Mutations in a nanobody against the phosphate transport accessory protein PhoU

Target, PhoU (phosphate-specific transport system accessory protein) from a Clostridia bacterium: MELSRADARRMGGAYHVLSDIERVGDHAQNIAEYAQRCRTGTVVFSQEAIAELQQLTALVDEILDLSFSYYMKEIDLDLAAIEEKEEHIDELVAQFSANHVTRLNDNRCNAESGLIFSEILTDLERVADHAFNIAQAARNHR
Starting nanobody, the binder, numbered sequentially from its first residue: DVQLVESGGGLVQPGGSLRLSCAASESIDPKAYMAWYRQGPGEQRELVAVIDSKGRTGYADSVKGRFTISRDNAKNMVYLLMSNLRPEDTAVYYCNRISGEPWGQGTQVTVSS

Here is the predicted structure of the unmutated complex.
Amino acid sequence: MELSRADARRMGGAYHVLSDIERVGDHAQNIAEYAQRCRTGTVVFSQEAIAELQQLTALVDEILDLSFSYYMKEIDLDLAAIEEKEEHIDELVAQFSANHVTRLNDNRCNAESGLIFSEILTDLERVADHAFNIAQAARNHR
Amino acid sequence: DVQLVESGGGLVQPGGSLRLSCAASESIDPKAYMAWYRQGPGEQRELVAVIDSKGRTGYADSVKGRFTISRDNAKNMVYLLMSNLRPEDTAVYYCNRISGEPWGQGTQVTVSS
């Protein structure tokens, strides 16, 4: 098989994106494990915390779909729009982290559940960051 | 869950135009991306167009330059203006937020001579 210079650059870009995809998978696995523990009752969150996680998860699912659609050339979209969504997710992670500290200080969350909540927030933030990196890489290799 | 009702489909000749409408039963998250999808006979549902709350848009290559998505947040409405329709645009058209569920019944668009 013979490759052009353009094909070689495209393949090189794909290798860089593989790291972001692998990290998304790692974070998704961590989140799935935490969800299993919530389902079995091992970890318990307040209604406020549950609502926060539901909101953030919906936004992360959205940026993942948009970023992969952009990467796969299924849709054109101004990358600034995807970047703005990533920035909004970061703002919510910061807000929900602050709310979480307040809940811990008020003894409204046990230590194990509190640690898991913080880890879920970190994983969701990282998934959104990697989703944007995937979209950004596609723009750079057009 | 937000209920979505698509309308405006119909039978049209090649080269014709249609305007699809999508009514949401309650306020859509103003930061959510809204989208139109379509599903042809025996095909998987595919993304056609997206729009955010600020009016930024994205289109599939197959419809770029022919279709225009728009949004009226005050009325909880999303629209798809389809121009220069082709037989391959024949499908059931659905609106939803990106990654959203549930789906509406869709509106049938048929382009036939």

Every structure, contact and change in binding described here was computed, and none of it was measured.

The first candidate carried Ile98→Ser in CDR3, the third binding loop of the nanobody. In the starting design, which was the first template, Ile98 lay against the target's Glu62, Asp65 and Leu66. Predicted binding was reduced, and the template stayed as it was. The model did not place Ser98 with confidence, so its contacts cannot be described. A likely reason is that serine is smaller and more polar than isoleucine, and offers less to a hydrophobic neighbor such as Leu66.

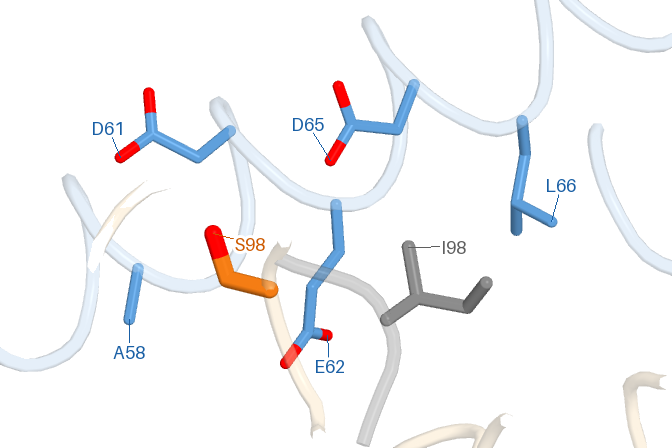
Ile98→Ser near the target's Ala58, Asp61, Glu62, Asp65 and Leu66, with the old side chain in gray, the new one in orange and the target's residues in blue. Each close-up shows one of several predicted models, with close polar atoms joined by dashes; the text goes by what most predictions agree on, which may be fewer bonds.

The next candidate tested Gly58→Arg in CDR2. Gly58 has no side chain, and it only grazed the target's loop at Ile75, Asp76 and Leu77. The mutation was computed to be unfavorable, so the template kept its glycine. Arg58 had no reliable modelled position. Arginine could in principle have paired with Asp76, but its bulk was probably hard to fit where glycine had been.

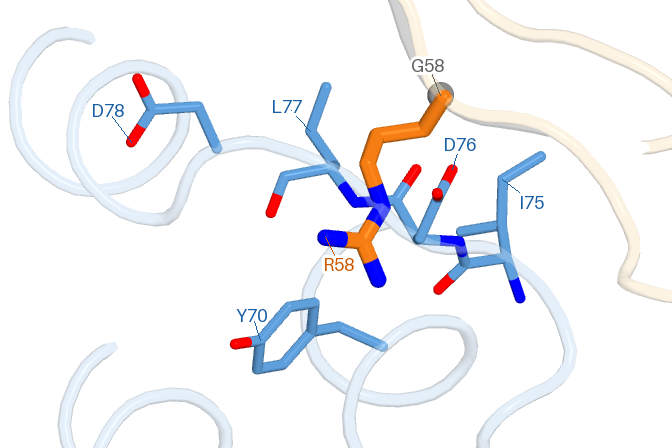
Gly58→Arg laid onto the earlier design's pose, near the target's Tyr70, Ile75, Asp76, Leu77 and Asp78.

Ser99→Tyr came next, again in CDR3. The side chain of Ser99 hydrogen-bonded to the backbone of the target's Asp61 and to Asp65, and the residue also sat against Asp61. The change was predicted to be harmful and was not kept. The model gave no dependable placement for Tyr99. Tyrosine also has a hydroxyl group, so size is the more likely problem: a large ring had to go where a small side chain had fitted closely.

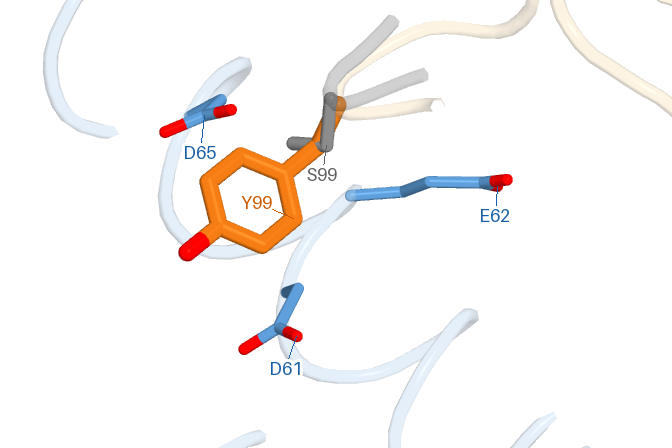
Ser99→Tyr near the target's Asp61, Glu62 and Asp65.

Position 98 was then revisited with Ile98→Asn, which replaced the same hydrophobic contact with Glu62, Asp65 and Leu66. This candidate was predicted to diminish binding, and the template was again unchanged. Asn98 could not be positioned confidently. As with serine, the probable cost was putting a polar group where a hydrophobic one had been.

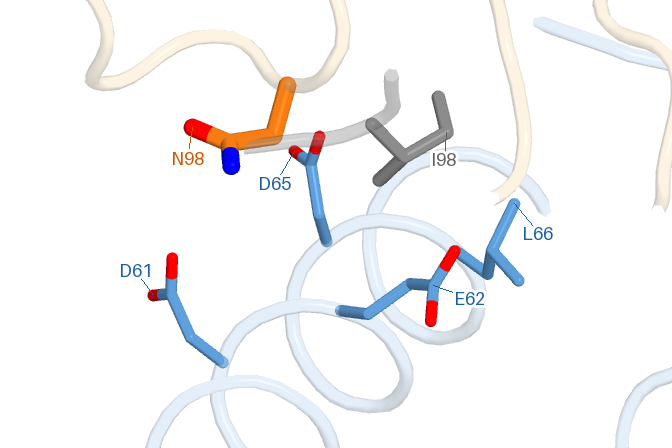
Ile98→Asn near the target's Asp61, Glu62, Asp65 and Leu66.

Gly58→His put a medium-sized ring at the glycine beside the target's Ile75, Asp76 and Leu77. It was predicted to be damaging, and Gly58 remained in the template. No trustworthy contacts could be read for His58. Because histidine and arginine differ in shape but both add bulk, the shared difficulty may be the presence of a sizeable side chain here.

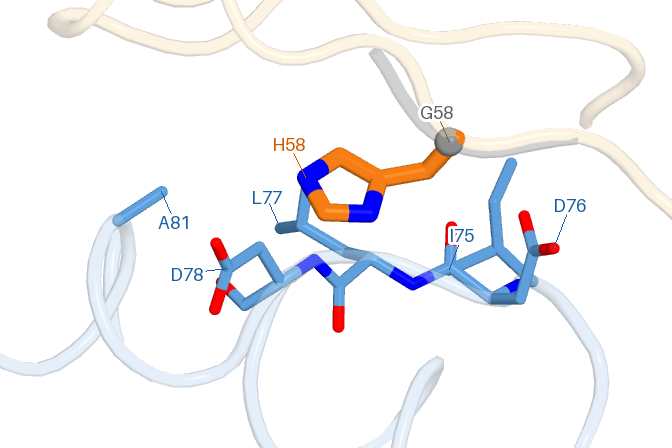
Gly58→His laid onto the earlier design's pose, near the target's Ile75, Asp76, Leu77, Asp78 and Ala81.

The following candidate combined Tyr33→Phe in CDR1 with Arg56→Asn in CDR2. Tyr33 packed against the target's Leu66, Leu77 and Lys85, and its side chain hydrogen-bonded to the backbone of Ala81. Arg56 lay on Ala81 and formed a salt bridge with Glu84. Predicted binding was greatly improved, and both mutations were carried into a new template. Phe33 kept its hydrophobic neighbors, also packed on Glu62 and Ala81, and made a backbone hydrogen bond to Glu62. Asn56 still touched Ala81 but lost the salt bridge. Elsewhere, the backbone of the nanobody's Lys31 gained a hydrogen bond to the target's Lys85, while its Arg97 lost a salt bridge with Glu62. Phenylalanine, lacking a hydroxyl, probably suits this largely hydrophobic spot, but the pair was tested together and the gain cannot be divided between them.

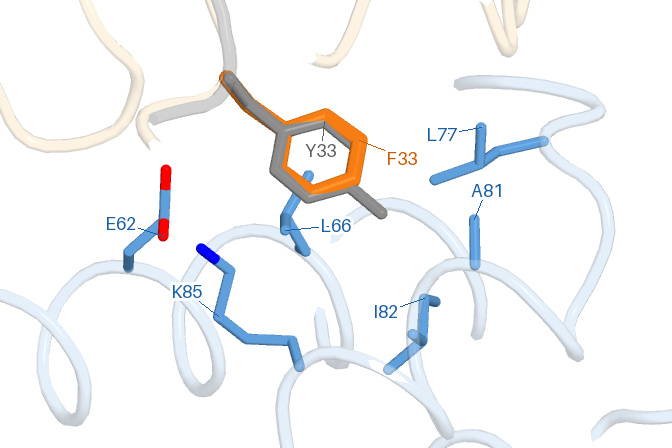
Tyr33→Phe near the target's Glu62, Leu66, Leu77, Ala81, Ile82 and Lys85.

Three mutations were then made together: Phe33→Leu, Asn56→His and Tyr59→Ile. Phe33 and Asn56 had the contacts just described, and the backbone of Tyr59, also in CDR2, was hydrogen-bonded to the target's Asp76. The combination was predicted to be severely damaging, and the template kept all three original residues. None of the new side chains was placed with confidence. Loss of the aromatic ring at position 33 may have contributed, but the trial does not separate it from the other two changes.

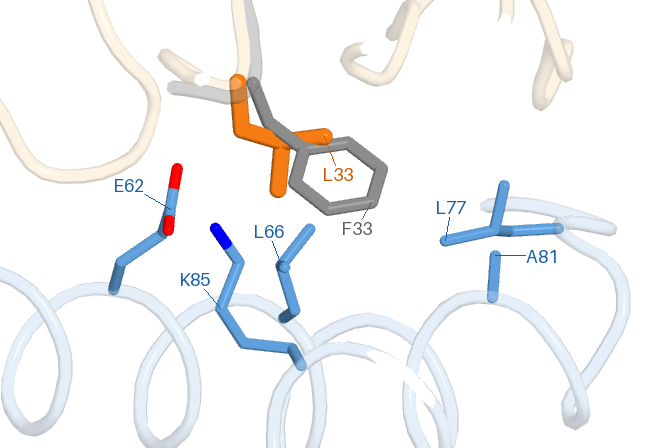
Phe33→Leu laid onto the earlier design's pose, near the target's Glu62, Leu66, Leu77, Ala81 and Lys85.

Ile98→Leu made a subtler change, swapping one hydrophobic side chain for another of the same size but different branching. Ile98 still rested on the target's Glu62, Asp65 and Leu66. Predicted binding was nevertheless reduced, and isoleucine stayed in the template. Leu98 touched the same target residues, so the contacts do not explain the loss. Side-chain shape may matter here, but that is only a guess.

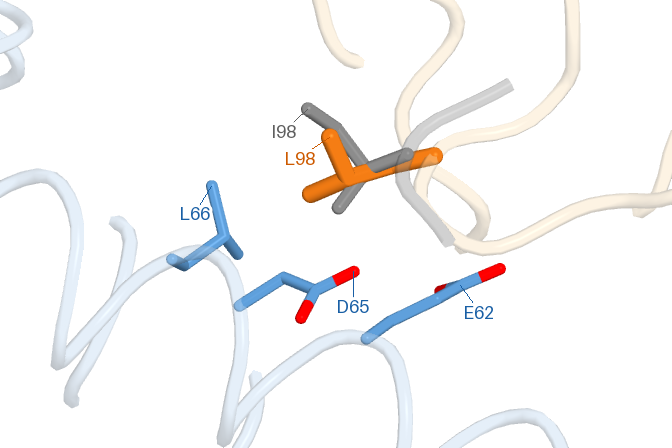
Ile98→Leu near the target's Glu62, Asp65 and Leu66.

The next candidate had Ala32→Phe in CDR1. Ala32 had made only slight contact with the target's Glu62. The mutation was computed to be favorable and was carried forward. Phe32 packed against Ala58, Leu59 and Glu62, although the neighboring Phe33 no longer packed on Glu62. The likely benefit is that a large aromatic side chain covered hydrophobic surface that alanine was too small to reach. Since this was a single mutation, the predicted gain can be assigned to it.

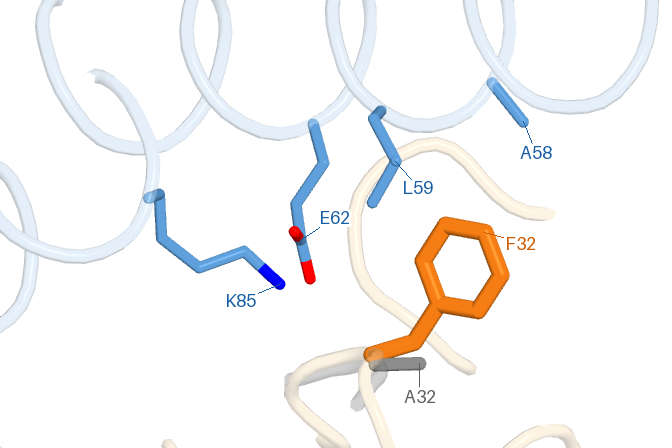
Ala32→Phe near the target's Ala58, Leu59, Glu62 and Lys85.

Val50→Ile, Thr57→Ala and Gly58→Ala were next tried together in CDR2. Val50 packed on the target's Ile75 and Leu77, Thr57 brushed Leu77, and Gly58 lay lightly against Ile75, Asp76 and Leu77. This candidate was predicted to bind far less well, and the template did not change. None of the replacements had a confident position. Each of Val50→Ile and Gly58→Ala added bulk near the target's loop, which may have been the trouble, but the trial cannot show which mutation was responsible.

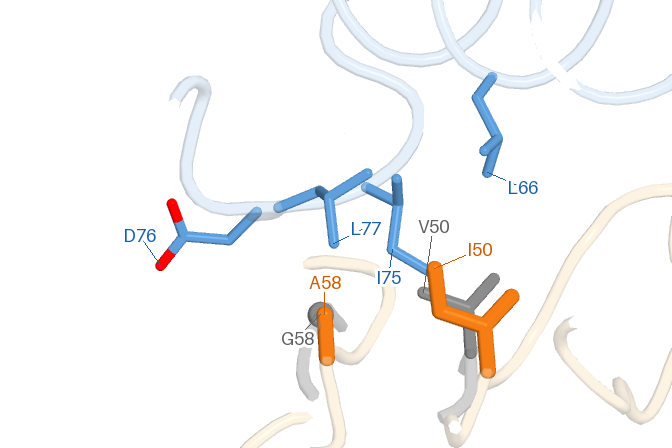
Val50→Ile and Gly58→Ala near the target's Leu66, Ile75, Asp76 and Leu77.

Phe33→Met tested the central CDR1 position alone. In the template, Phe33 packed on the target's Leu66, Leu77 and Lys85 and kept its backbone hydrogen bond to Glu62. The swap was predicted to be disadvantageous, so phenylalanine was retained. Met33 preserved every one of those contacts, which means the contact pattern does not account for the result. One possibility is that a flexible, non-aromatic chain fills the site less well than a rigid ring.

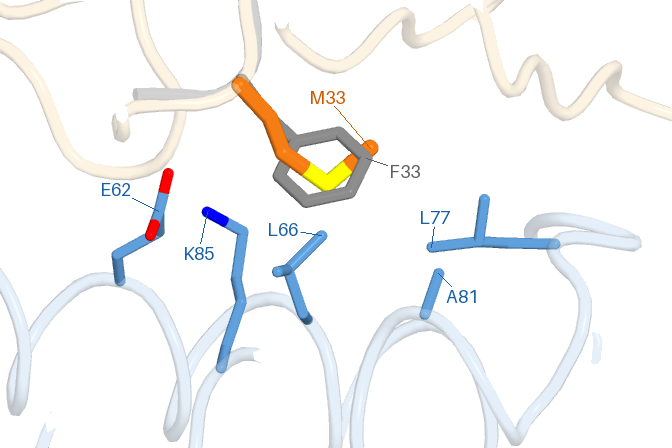
Phe33→Met near the target's Glu62, Leu66, Leu77, Ala81 and Lys85.

Ser99→Ala removed the hydroxyl that hydrogen-bonded to Asp65 and to the backbone of Asp61 on the target. Predicted binding was essentially unchanged, and the template kept its serine. Ala99 still packed on Asp61 but lost the hydrogen bonds. This suggests that those bonds added little overall in the model, and that a small side chain is enough here.

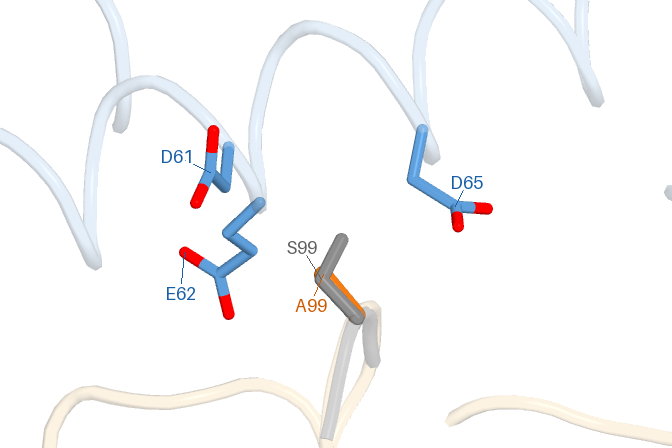
Ser99→Ala near the target's Asp61, Glu62 and Asp65.

Another combination joined Lys31→Asn in CDR1, Thr57→Ala in CDR2 and Ile98→Val in CDR3. Lys31 packed on the target's His88 and made a backbone hydrogen bond to Lys85, Thr57 grazed Leu77, and Ile98 covered Glu62, Asp65 and Leu66. The set was predicted to boost binding, and all three mutations entered the template. Asn31 kept the backbone bond to Lys85 and hydrogen-bonded to His88. Ala57 lightly touched Asp76 and Leu77, while Val98 packed on Glu62 and Leu66 but not Asp65. Phe33 packed on Glu62 once more. Removing a positive charge close to the target's Lys85 may have helped, though the trial does not isolate any one of the three.

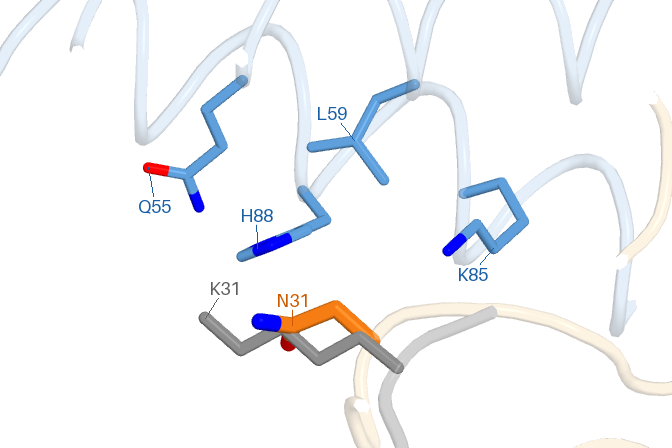
Lys31→Asn near the target's Gln55, Leu59, Lys85 and His88.

The next candidate paired changes in two loops: Lys54→Asp in CDR2, with Ser99→Ala and Glu101→Gln in CDR3. Lys54 formed a salt bridge with the target's Glu84, Ser99 had its usual bonds to Asp61 and Asp65, and Glu101 had no lasting contact. Together they were predicted to be tolerated, with no clear change, and the template was left alone. Asp54 put a negative charge near Glu84, Ala99 kept only its packing on Asp61, and Gln101 still made no steady contact. Like charges would normally be expected to cost something, so the contacts do not explain this neutral result.

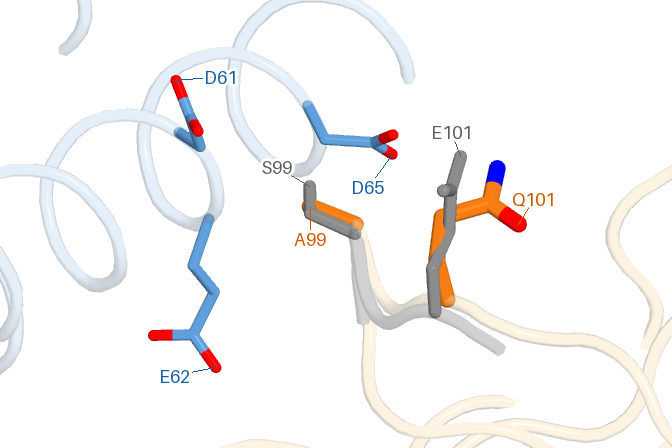
Ser99→Ala and Glu101→Gln near the target's Asp61, Glu62 and Asp65.

The last candidate carried Pro30→Val in CDR1 and Ser53→Asp in CDR2, at positions with no steady contact to the target. The pair was computed to be harmless, leaving predicted binding about the same, and it was not adopted. Val30 and Asp53 also made no steady contact, which fits the lack of effect.

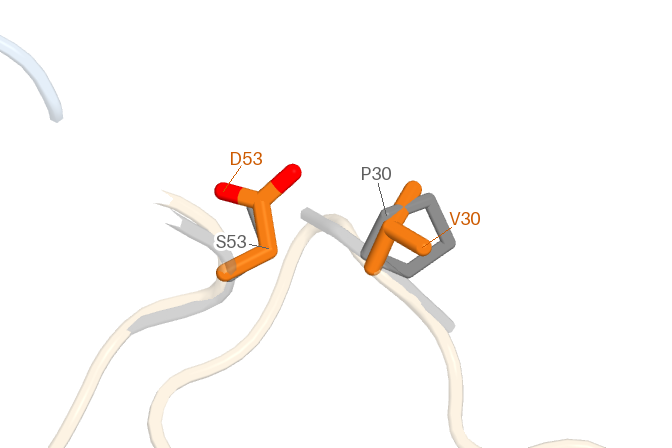
Pro30→Val and Ser53→Asp, with no target residue close enough to be drawn.

The best design overall was therefore the template carrying Lys31→Asn, Ala32→Phe, Tyr33→Phe, Arg56→Asn, Thr57→Ala and Ile98→Val. It was predicted to bind far better than the starting nanobody, with a confidently modelled interface.

Final nanobody: DVQLVESGGGLVQPGGSLRLSCAASESIDPNFFMAWYRQGPGEQRELVAVIDSKGNAGYADSVKGRFTISRDNAKNMVYLLMSNLRPEDTAVYYCNRVSGEPWGQGTQVTVSS

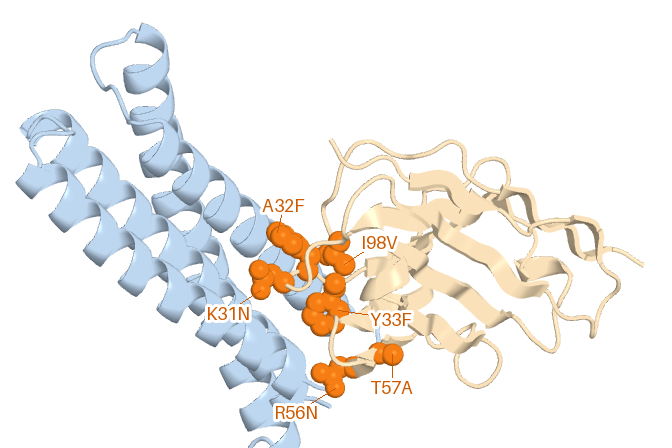
The whole final complex, with the target in pale blue, the nanobody in pale orange and the side chains that differ from the start shown as orange spheres.

For this face of PhoU, the predictions favor a hydrophobic center bordered by polar and charged contacts. Phenylalanine at position 32 is the best-supported choice, since it was tested alone, and it covers the target's Ala58 and Leu59. Position 33, beside Leu66 and Leu77, favors phenylalanine over methionine. Whether it also beats tyrosine is unsettled, because that change came with another.

Position 98 calls for a compact hydrophobic side chain. Serine, asparagine and leucine all did worse than isoleucine, while valine appeared only within a successful combination. Position 99 accepts serine or alanine but not tyrosine. Glycine is the safest choice at 58: arginine and histidine were each unfavorable alone, and alanine belonged to a combination that failed.

Around the edge, Leu47 and Val50 pack on the target's Ile75, the backbone of Tyr59 bonds to Asp76, and Lys64 forms a salt bridge with Asp76. These are reasonable features to keep, though Leu47 and Lys64 were never varied, and Val50 and Tyr59 changed only in combinations. Lys54 pairs with Glu84, yet losing that pairing had no clear predicted cost in the one combination that tested it. The predictions advise most clearly against polar side chains at 98 and bulky ones at 58 or 99.